The target is a polyhydroxyalkanoic acid system protein from Halieaceae.

Target sequence: MSDIRLSRTHSLSSEEREVVMSALVEYLVETLNATVKRSTDRVTFRGKGYGGHVTLDAGTVEGSVRLGGMMKPLKGVISREIGKVLDNYLGAP

Starting nanobody binder, numbered sequentially: QVQLVESGGGLVQPGRSLRLSCAASGYIEDILLEAWYRQAPGKQRELVASIGVGGGTFYADSVKGRFTISRDNGKNTVYLQMNSLKPEDTAVYYCNVNFNDYWGQGTQVTVSS

This is the structural model for those sequences.
């Protein structure tokens, strides 16, 4: 059961999708110090007080995040920021 | 609010080099990647190169081995070094952040004898 779940549509080409997923892995590891596992269209991550995944297929991006107890009060703020990031990268639906 | 300003384009002969610069003004939050696109007359804008926050790069097949993208993290500036230019590289070049839909004016590169 995830605390935060967001999805958006997109029109990225297959090259752009691979670039986004590779950059997302780098961000999670380099900036957020998360442990990351990557498959073809999914990135799974785990960090301090959070974990989840991002799935990016041909027309849809979906993100799911679980929050630990200390971070649950921030659910609304975190959900809003993730929404802004998805809109910024992929345009508003 | 971010504004991206491309510079460094010009008219050059085939086989020569140019270095494009993309300067960001304003505040950019949560940069995941920066990219260069180009658009030739009558064609759609295409991804040329990208660089992620961790330094990983991508290049379109048509420019591999000739173009190099790089970033100076301290100067908020991204570069595209274009070597061995061909007439096919003639286009307006645009930089982009996070594949968003904000675009600058671009910088014209014309490769002609």
């Amino acid at each position: 059961m995830s605390d935060i779940r967001l999805s958006r549509t997109h029109s990225l080409s297959s090259e752009e999708r691979e670039v986004v997923m590779s950059a997302l892995v780098e961000y999670l590891v380099e900036t957020l110090n998360a442990t990351v596992k990557r498959s073809t269209d999914r990135v799974t991550f785990r960090g301090k007080g959070y974990g989840g995944h991002v799935t990016l297929d041909a027309g849809t991006v979906e993100g799911s995040v679980r929050l630990g107890g200390m971070m649950k009060p921030l659910k609304g703020v975190i959900s809003r920021e993730i929404g802004k990031v998805l809109d910024n990268y992929l345009g508003a639906p | 609010q971010v504004q991206l300003v491309e510079s460094g384009g010009g008219l050059v002969q085939p086989g020569r080099s140019l270095r494009l610069s993309c300067a960001a003004s304003g505040y950019i939050e949560d940069i995941l990647l920066e990219a260069w696109y180009r658009q030739a007359p009558g064609k759609q804008r295409e991804l040329v190169a990208s660089i992620g926050v961790g330094g990983g790069t991508f290049y379109a097949d048509s420019v591999k081995g000739r173009f190099t993208i790089s970033r100076d993290n301290g100067k908020n500036t991204v570069y595209l070094q274009m070597n061995s230019l061909k007439p096919e590289d003639t286009a307006v070049y645009y930089c982009n952040v996070n594949f968003n839909d904000y675009w600058g004016q671009g910088t014209q590169v014309t490769v002609s004898s």

All structures and binding effects here were computed rather than measured.

## Mutant 1

The D101→K variant was predicted to engage the target more strongly than the starting binder did. In CDR3, D101 had made no lasting contact, whereas lysine lay against the target's N88 and Y89. Its longer, positive side chain may have suited this acidic target, although the binder's L33 and F99 gave up some contacts. This mutant became the template.

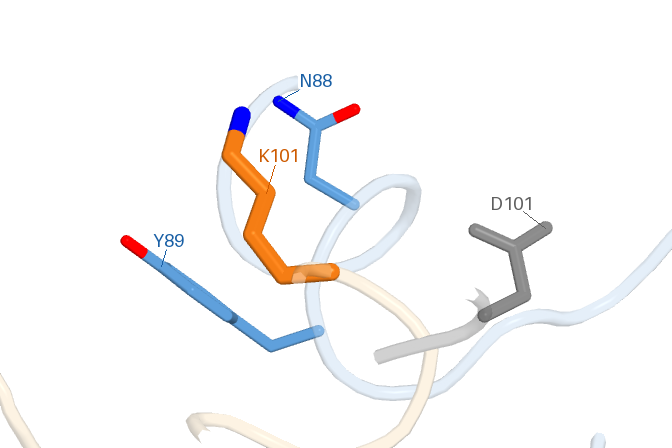
D101→K near target N88 and Y89, with the old side chain gray, the new one orange and target residues blue. In every panel, a dashed line is a polar contact in that particular model; the text counts only contacts that most of the models share.

## Mutant 2

With D30→I, V53→Y and K101→V, the model held the target far more weakly. V53 in CDR2 had rested against the target's E26 and Y27, and K101 against its N88 and Y89, while D30 in CDR1 made only glancing contact. No reliable pose emerged, leaving the cause unresolved, and the template was kept.

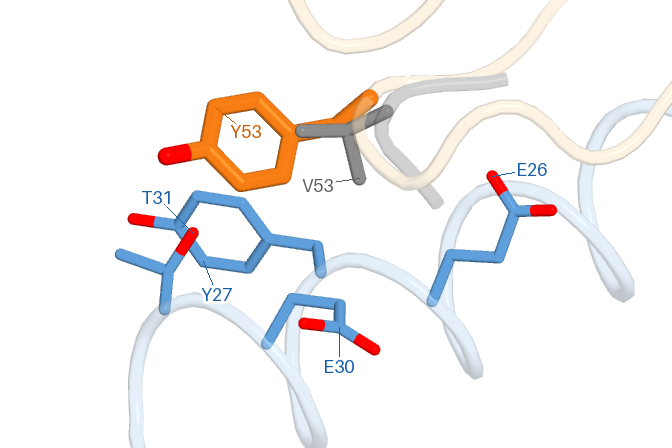
V53→Y near target E26, Y27, E30 and T31.

## Mutant 3

E34→W, G52→S and Y102→R together likely favored complex formation. In CDR2, serine's hydroxyl hydrogen-bonded to the target's E26, which glycine had only grazed. Positions 34 and 102 had no stable contact before or after, but the charge became more positive. The pose also shifted, bringing the binder's L32 onto the target's V85. No single mutation could be credited, and all three entered the template.

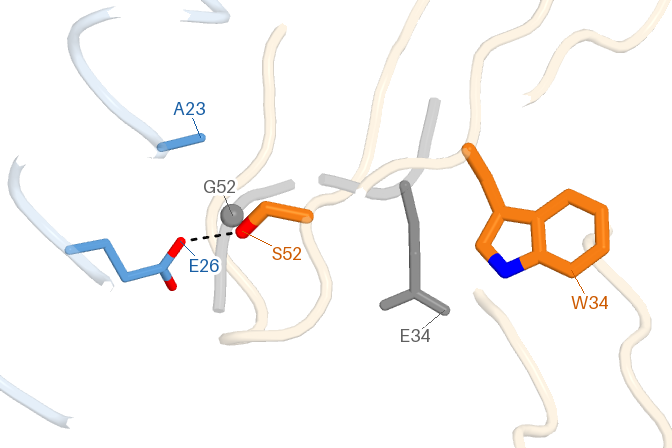
G52→S and E34→W, with target A23 and E26.

## Mutant 4

The G55→R and N98→G variant was predicted to engage the target far more strongly than the template did. R55 kept glycine's backbone hydrogen bond to the target's E26 and added positive charge nearby. G98 in CDR3 gave up asparagine's contact with the target's N88, while the binder's I31, L32 and V97 gained contacts with Y89. Removing a side chain may have let these loops close around that tyrosine, though neither mutation was tested alone. Both were carried forward.

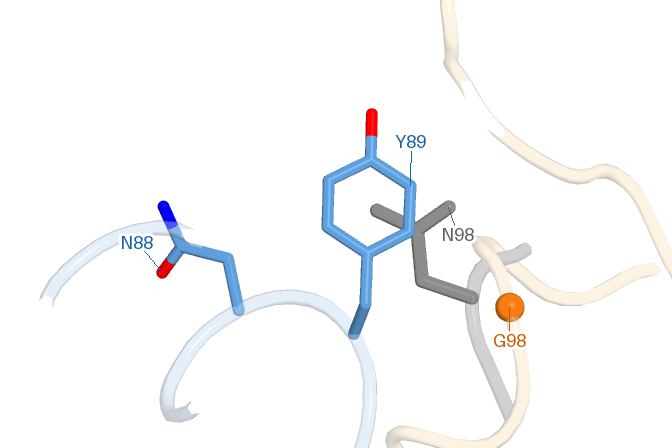
N98→G beside target N88 and Y89.

## Mutant 5

Adopting L32→I was expected to weaken the hold on the target. Like leucine, isoleucine in CDR1 touched the target's V85 and Y89 and kept the backbone hydrogen bond to Y89. The binder's N100 stopped resting against Y89, so earlier side-chain branching may have disturbed the fit, but the contacts explained little. L32 stayed.

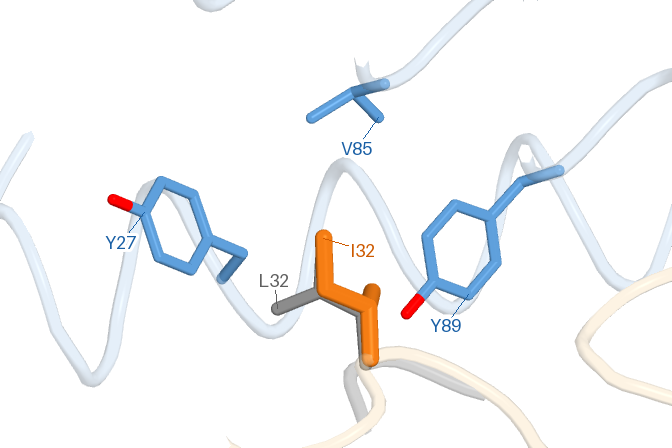
L32→I near target Y27, V85 and Y89.

## Mutant 6

F99→H likely disfavored complex formation by a large margin. F99 in CDR3 had nestled against the target's L12, E16, V19 and V20. Histidine lost both valines, and its backbone hydrogen bond moved from the target's Y89 to N88. The smaller, polar ring appeared to be a poor match for this mostly hydrophobic patch, and F99 was retained.

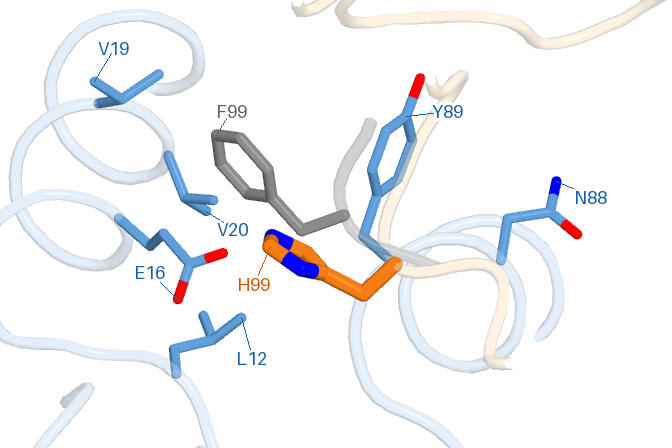
F99→H among target L12, E16, V19, V20, N88 and Y89.

## Mutant 7

The S50→K, F99→W and R102→E variant was predicted to engage the target far less strongly than the template did. S50 had only brushed the target's V19, F99 had covered the hydrophobic patch, and R102 had hydrogen-bonded to the target's D87 backbone. Crowding or charge reversal could have been responsible, but without a trustworthy pose neither could be confirmed. None was kept.

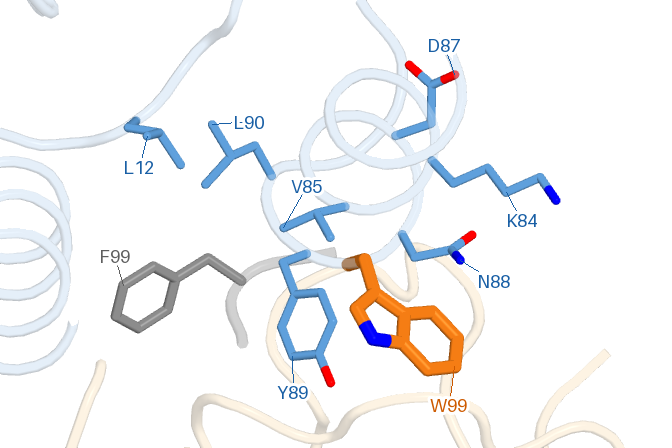
F99→W laid onto the template's pose, near target L12, V85, Y89 and L90.

## Mutant 8

With G54→R, F58→R and G98→W, the modelled hold was far weaker. In CDR2, R54 and R58 formed salt bridges with the target's E30 and E18, respectively, and W98 reached its Y89. However, the binder lost backbone hydrogen bonds from positions 54 and 55 to E26 and from L32 to Y89, along with F58's contact with E15. The new ion pairs apparently could not compensate, and the template stood.

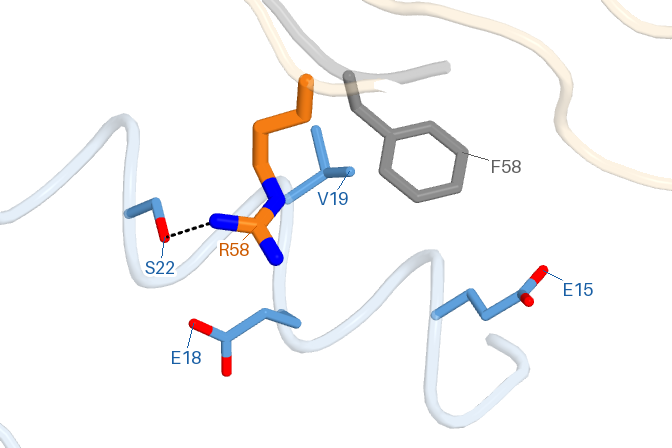
F58→R near target E15, E18, V19 and S22.

## Mutant 9

L32→M with G98→I likely disfavored complex formation strongly. Methionine still touched the target's Y89 but lost V85 and the backbone hydrogen bond. I98 reached the target's V19, while the binder's F99 left it, suggesting that added bulk had displaced a useful neighbor. Both mutations were dropped.

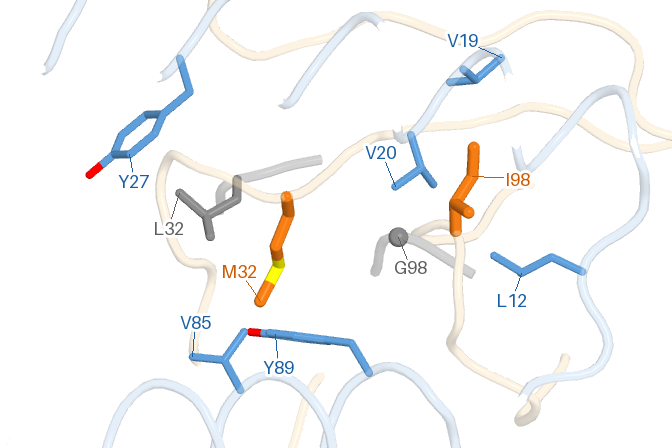
L32→M and G98→I, with target L12, V19, V20, Y27, V85 and Y89.

## Mutant 10

The L33→W variant was predicted to engage the target less strongly than the template did. In CDR1, leucine had spanned the target's V19 and Y89, whereas tryptophan touched V20, Y89 and L90. The binder's I31 and N100 lost contact with Y89, and N100 also lost its hydrogen bond to the target's N88. The large ring may have pushed them aside, and L33 remained.

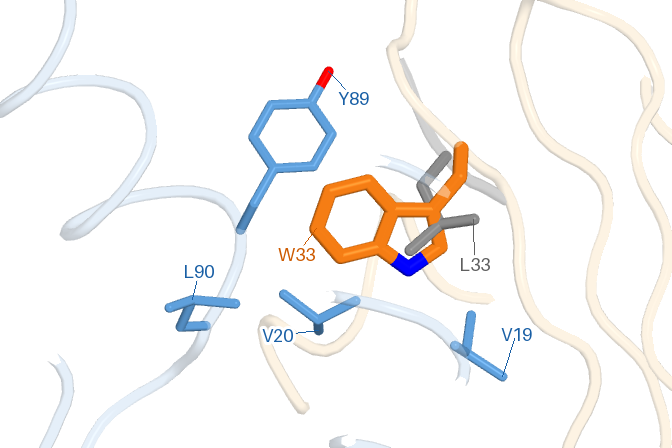
L33→W among target V19, V20, Y89 and L90.

## Mutant 11

Adopting L32→I and G54→D was expected to loosen the hold greatly. I32 preserved leucine's contacts. D54 hydrogen-bonded to the target's T31 but placed a negative charge beside its E26, and the backbone bonds from binder positions 54 and 55 to E26 disappeared. The penalty exceeded that of L32→I alone, suggesting an added cost from aspartate. The template was unchanged.

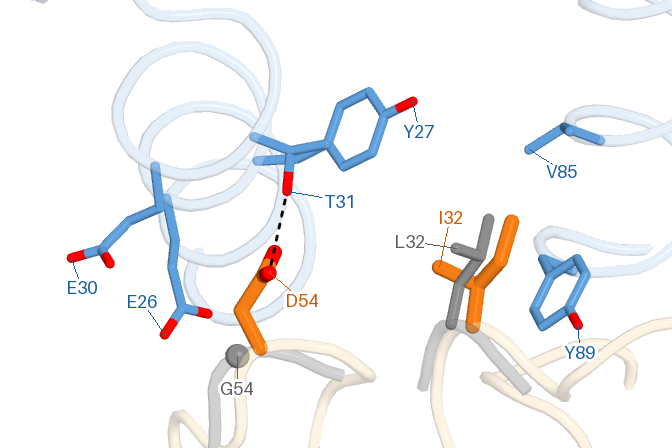
L32→I and G54→D, with target E26, T31, V85 and Y89.

## Mutant 12

I31→A, L32→K and G98→R likely disfavored complex formation heavily. A31 lost the target's Y89, K32 lost V85 and its backbone bond to Y89, and R98 leaned on N88. The pose moved, and the binder's V97 and F99 also lost contacts with Y89. Positive charge seemed no substitute for a close hydrophobic fit here, and the mutant was set aside.

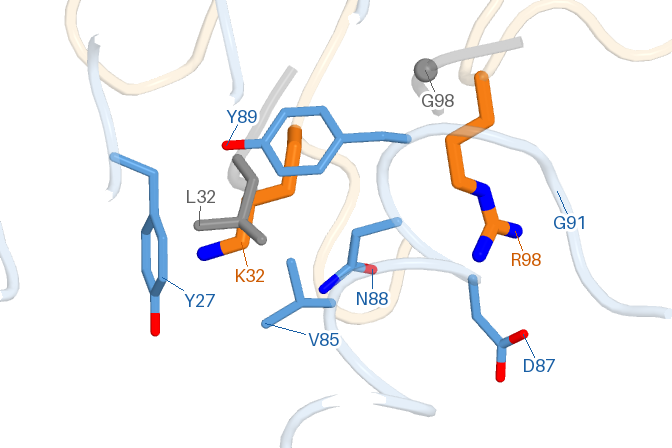
L32→K and G98→R near target V85, N88 and Y89.

## Mutant 13

The S52→A and R102→Y variant was predicted to engage the target far less strongly than the template did. Alanine touched the target's A23 but had no hydroxyl to bond with E26. Tyrosine made no lasting contact where arginine had bonded to the target's D87 backbone. Either loss could have mattered, and neither mutation was kept.

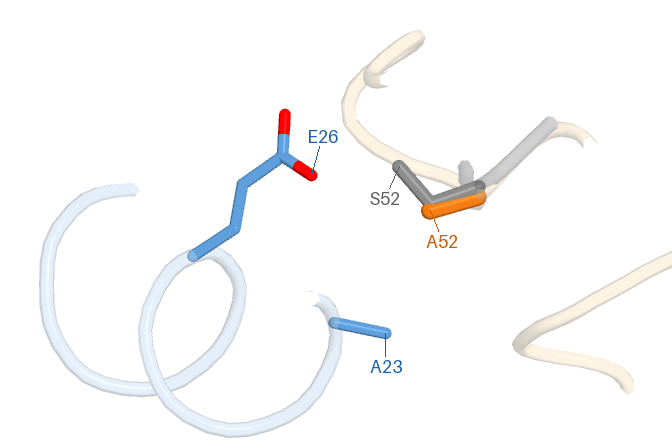
S52→A beside target A23 and E26.

## Mutant 14

With S52→A and G54→D, the model held the target more weakly. Binder positions 52, 54 and 55 all lost their hydrogen bonds to the target's E26, and D54 again put like charges together. The contacts did not explain why the penalty was milder than in mutants 11 and 13. The template was retained.

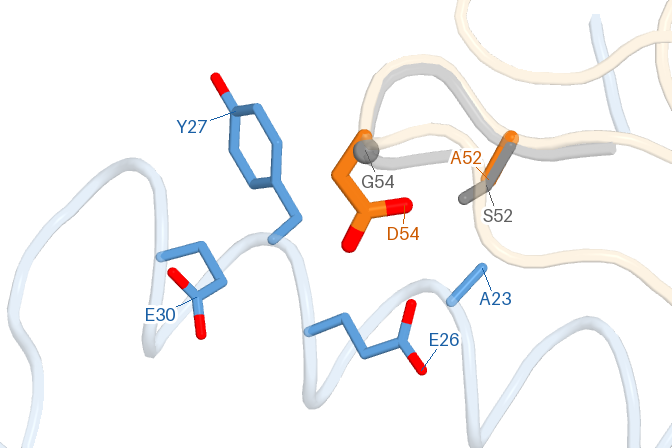
G54→D and S52→A near target A23, E26, Y27 and E30.

## Mutant 15

S52→A, F58→A and R102→Y likely disfavored complex formation sharply. They removed the side chains that had bonded to the target's E26 and D87 and the ring that had covered its E15 and V19. No dependable pose was found. Since mutant 13 had already fallen far without F58→A, that mutation's share was unclear. All were discarded.

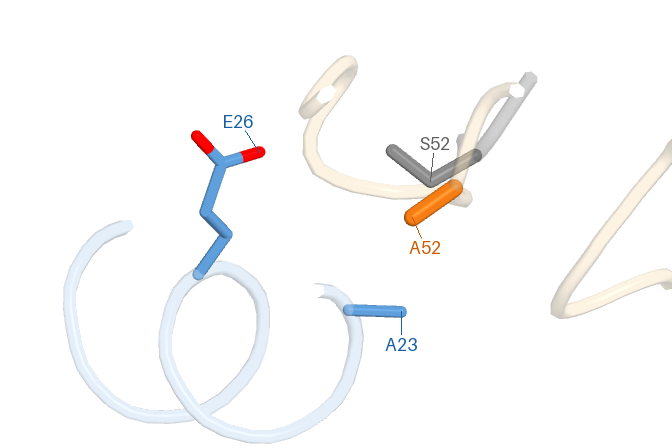
S52→A, with target A23 and E26.

## Mutant 16

The T57→A variant was predicted to engage the target about as strongly as the template did. Neither residue at this CDR2 position made a persistent contact, which probably explained the tolerance. The template kept T57.

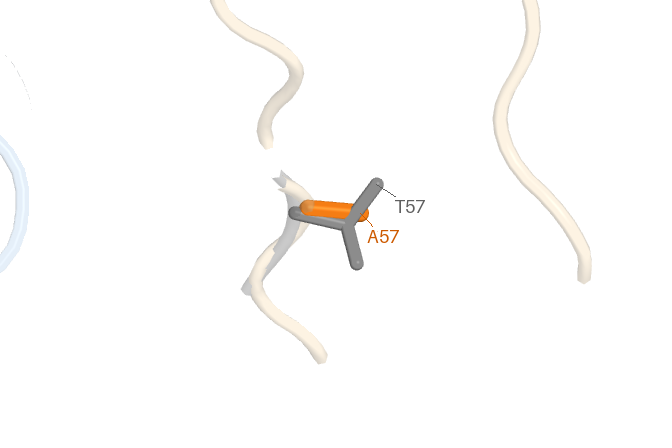
T57→A, with no target residue close enough to draw.

## Mutant 17

Adopting Y27→P and F58→Q was expected to weaken the hold. The binder's Y27 in CDR1 had just grazed the target's Y89, and proline made no stable contact. Q58 kept the target's V19 and hydrogen-bonded to S22 but lost E15. The binder's I31 also left Y89, so either a reshaped CDR1 or the missing ring at 58 could have contributed. Neither was carried forward.

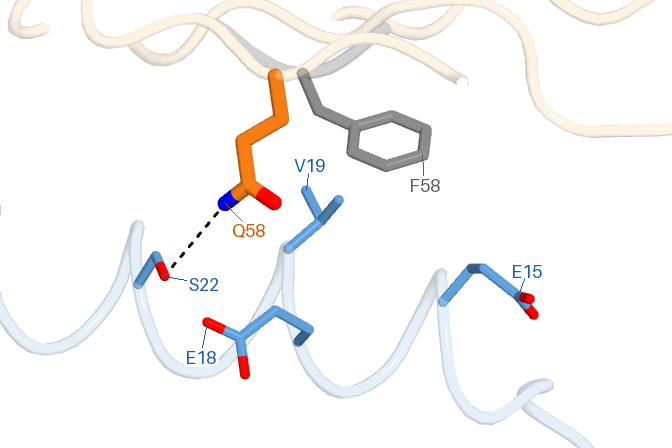
F58→Q near target E15, E18, V19 and S22.

## Mutant 18

F58→G likely disfavored complex formation to a large degree. Glycine lost the ring's contacts with the target's E15 and V19, and the binder's R55 lost its bond to E26. This single mutation suggested that F58 both covered the target helix and steadied CDR2, and F58 stayed.

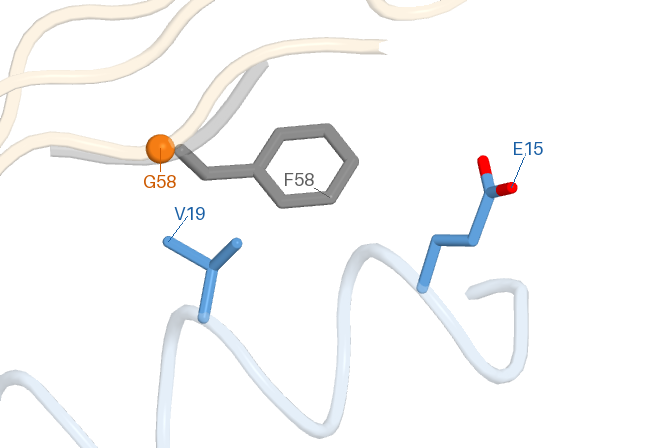
F58→G, with target E15 and V19.

## Mutant 19

The G56→H and N100→M variant was predicted to engage the target far less strongly than the template did. H56 traded a backbone hydrogen bond to the target's E26 for a hydrogen bond to E30. In CDR3, N100 had bonded to the target's N88 and Y89 backbones, whereas methionine only skimmed N88 and G91. Both loops lost anchoring bonds, so the cost could not be apportioned, and the template stood.

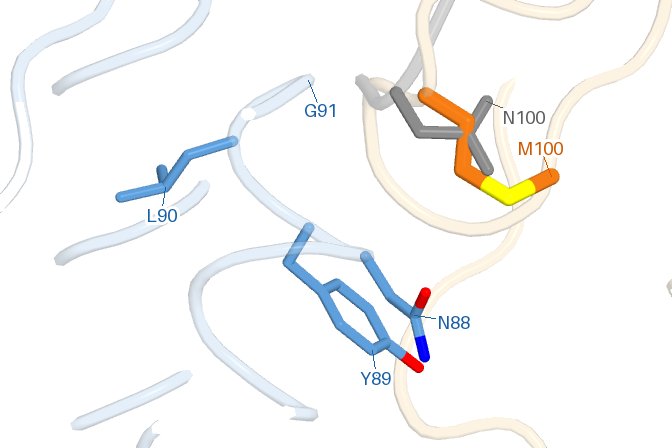
N100→M near target N88, Y89, L90 and G91.

## Final design

Mutant 4 was the best overall, carrying E34→W, G52→S, G55→R, N98→G, D101→K and Y102→R. It was predicted to bind far better than the starting binder, with a confidently modelled interface.

Final sequence: QVQLVESGGGLVQPGRSLRLSCAASGYIEDILLWAWYRQAPGKQRELVASISVGRGTFYADSVKGRFTISRDNGKNTVYLQMNSLKPEDTAVYYCNVGFNKRWGQGTQVTVSS

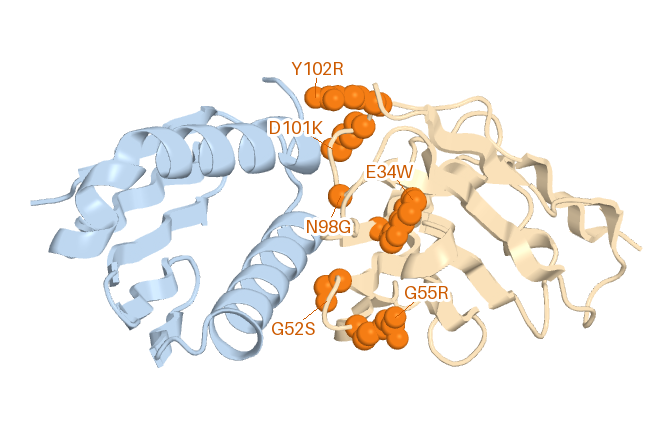
The final complex, with the target pale blue, the binder pale orange and side chains changed from the start as orange spheres.

## What the target wants

The predictions favored surrounding the target's Y89 with the binder's aliphatic I31, L32, L33 and V97, with backbone hydrogen bonds from L32, F99 and N100. Leucine was preferred at 32 and 33, and the best design had glycine at 98. Phenylalanine suited both position 99, against the target's L12, E16, V19 and V20, and position 58, against its E15 and V19.

The target's E26 was best served by a small hydroxyl side chain at binder position 52 and the backbones of G54, R55 and G56. Elsewhere in the final model, the binder's Y37 hydrogen-bonded to E16, K101 formed a salt bridge with E16, and R102 bonded to the D87 backbone.

The predictions argued against acidic residues beside the target's E26, extra bulk at binder positions 33 and 98, and replacing either phenylalanine. Positive charge accompanied every improvement, but new salt bridges did not rescue a mutant that had lost its backbone bonds to E26 and part of its fit around Y89.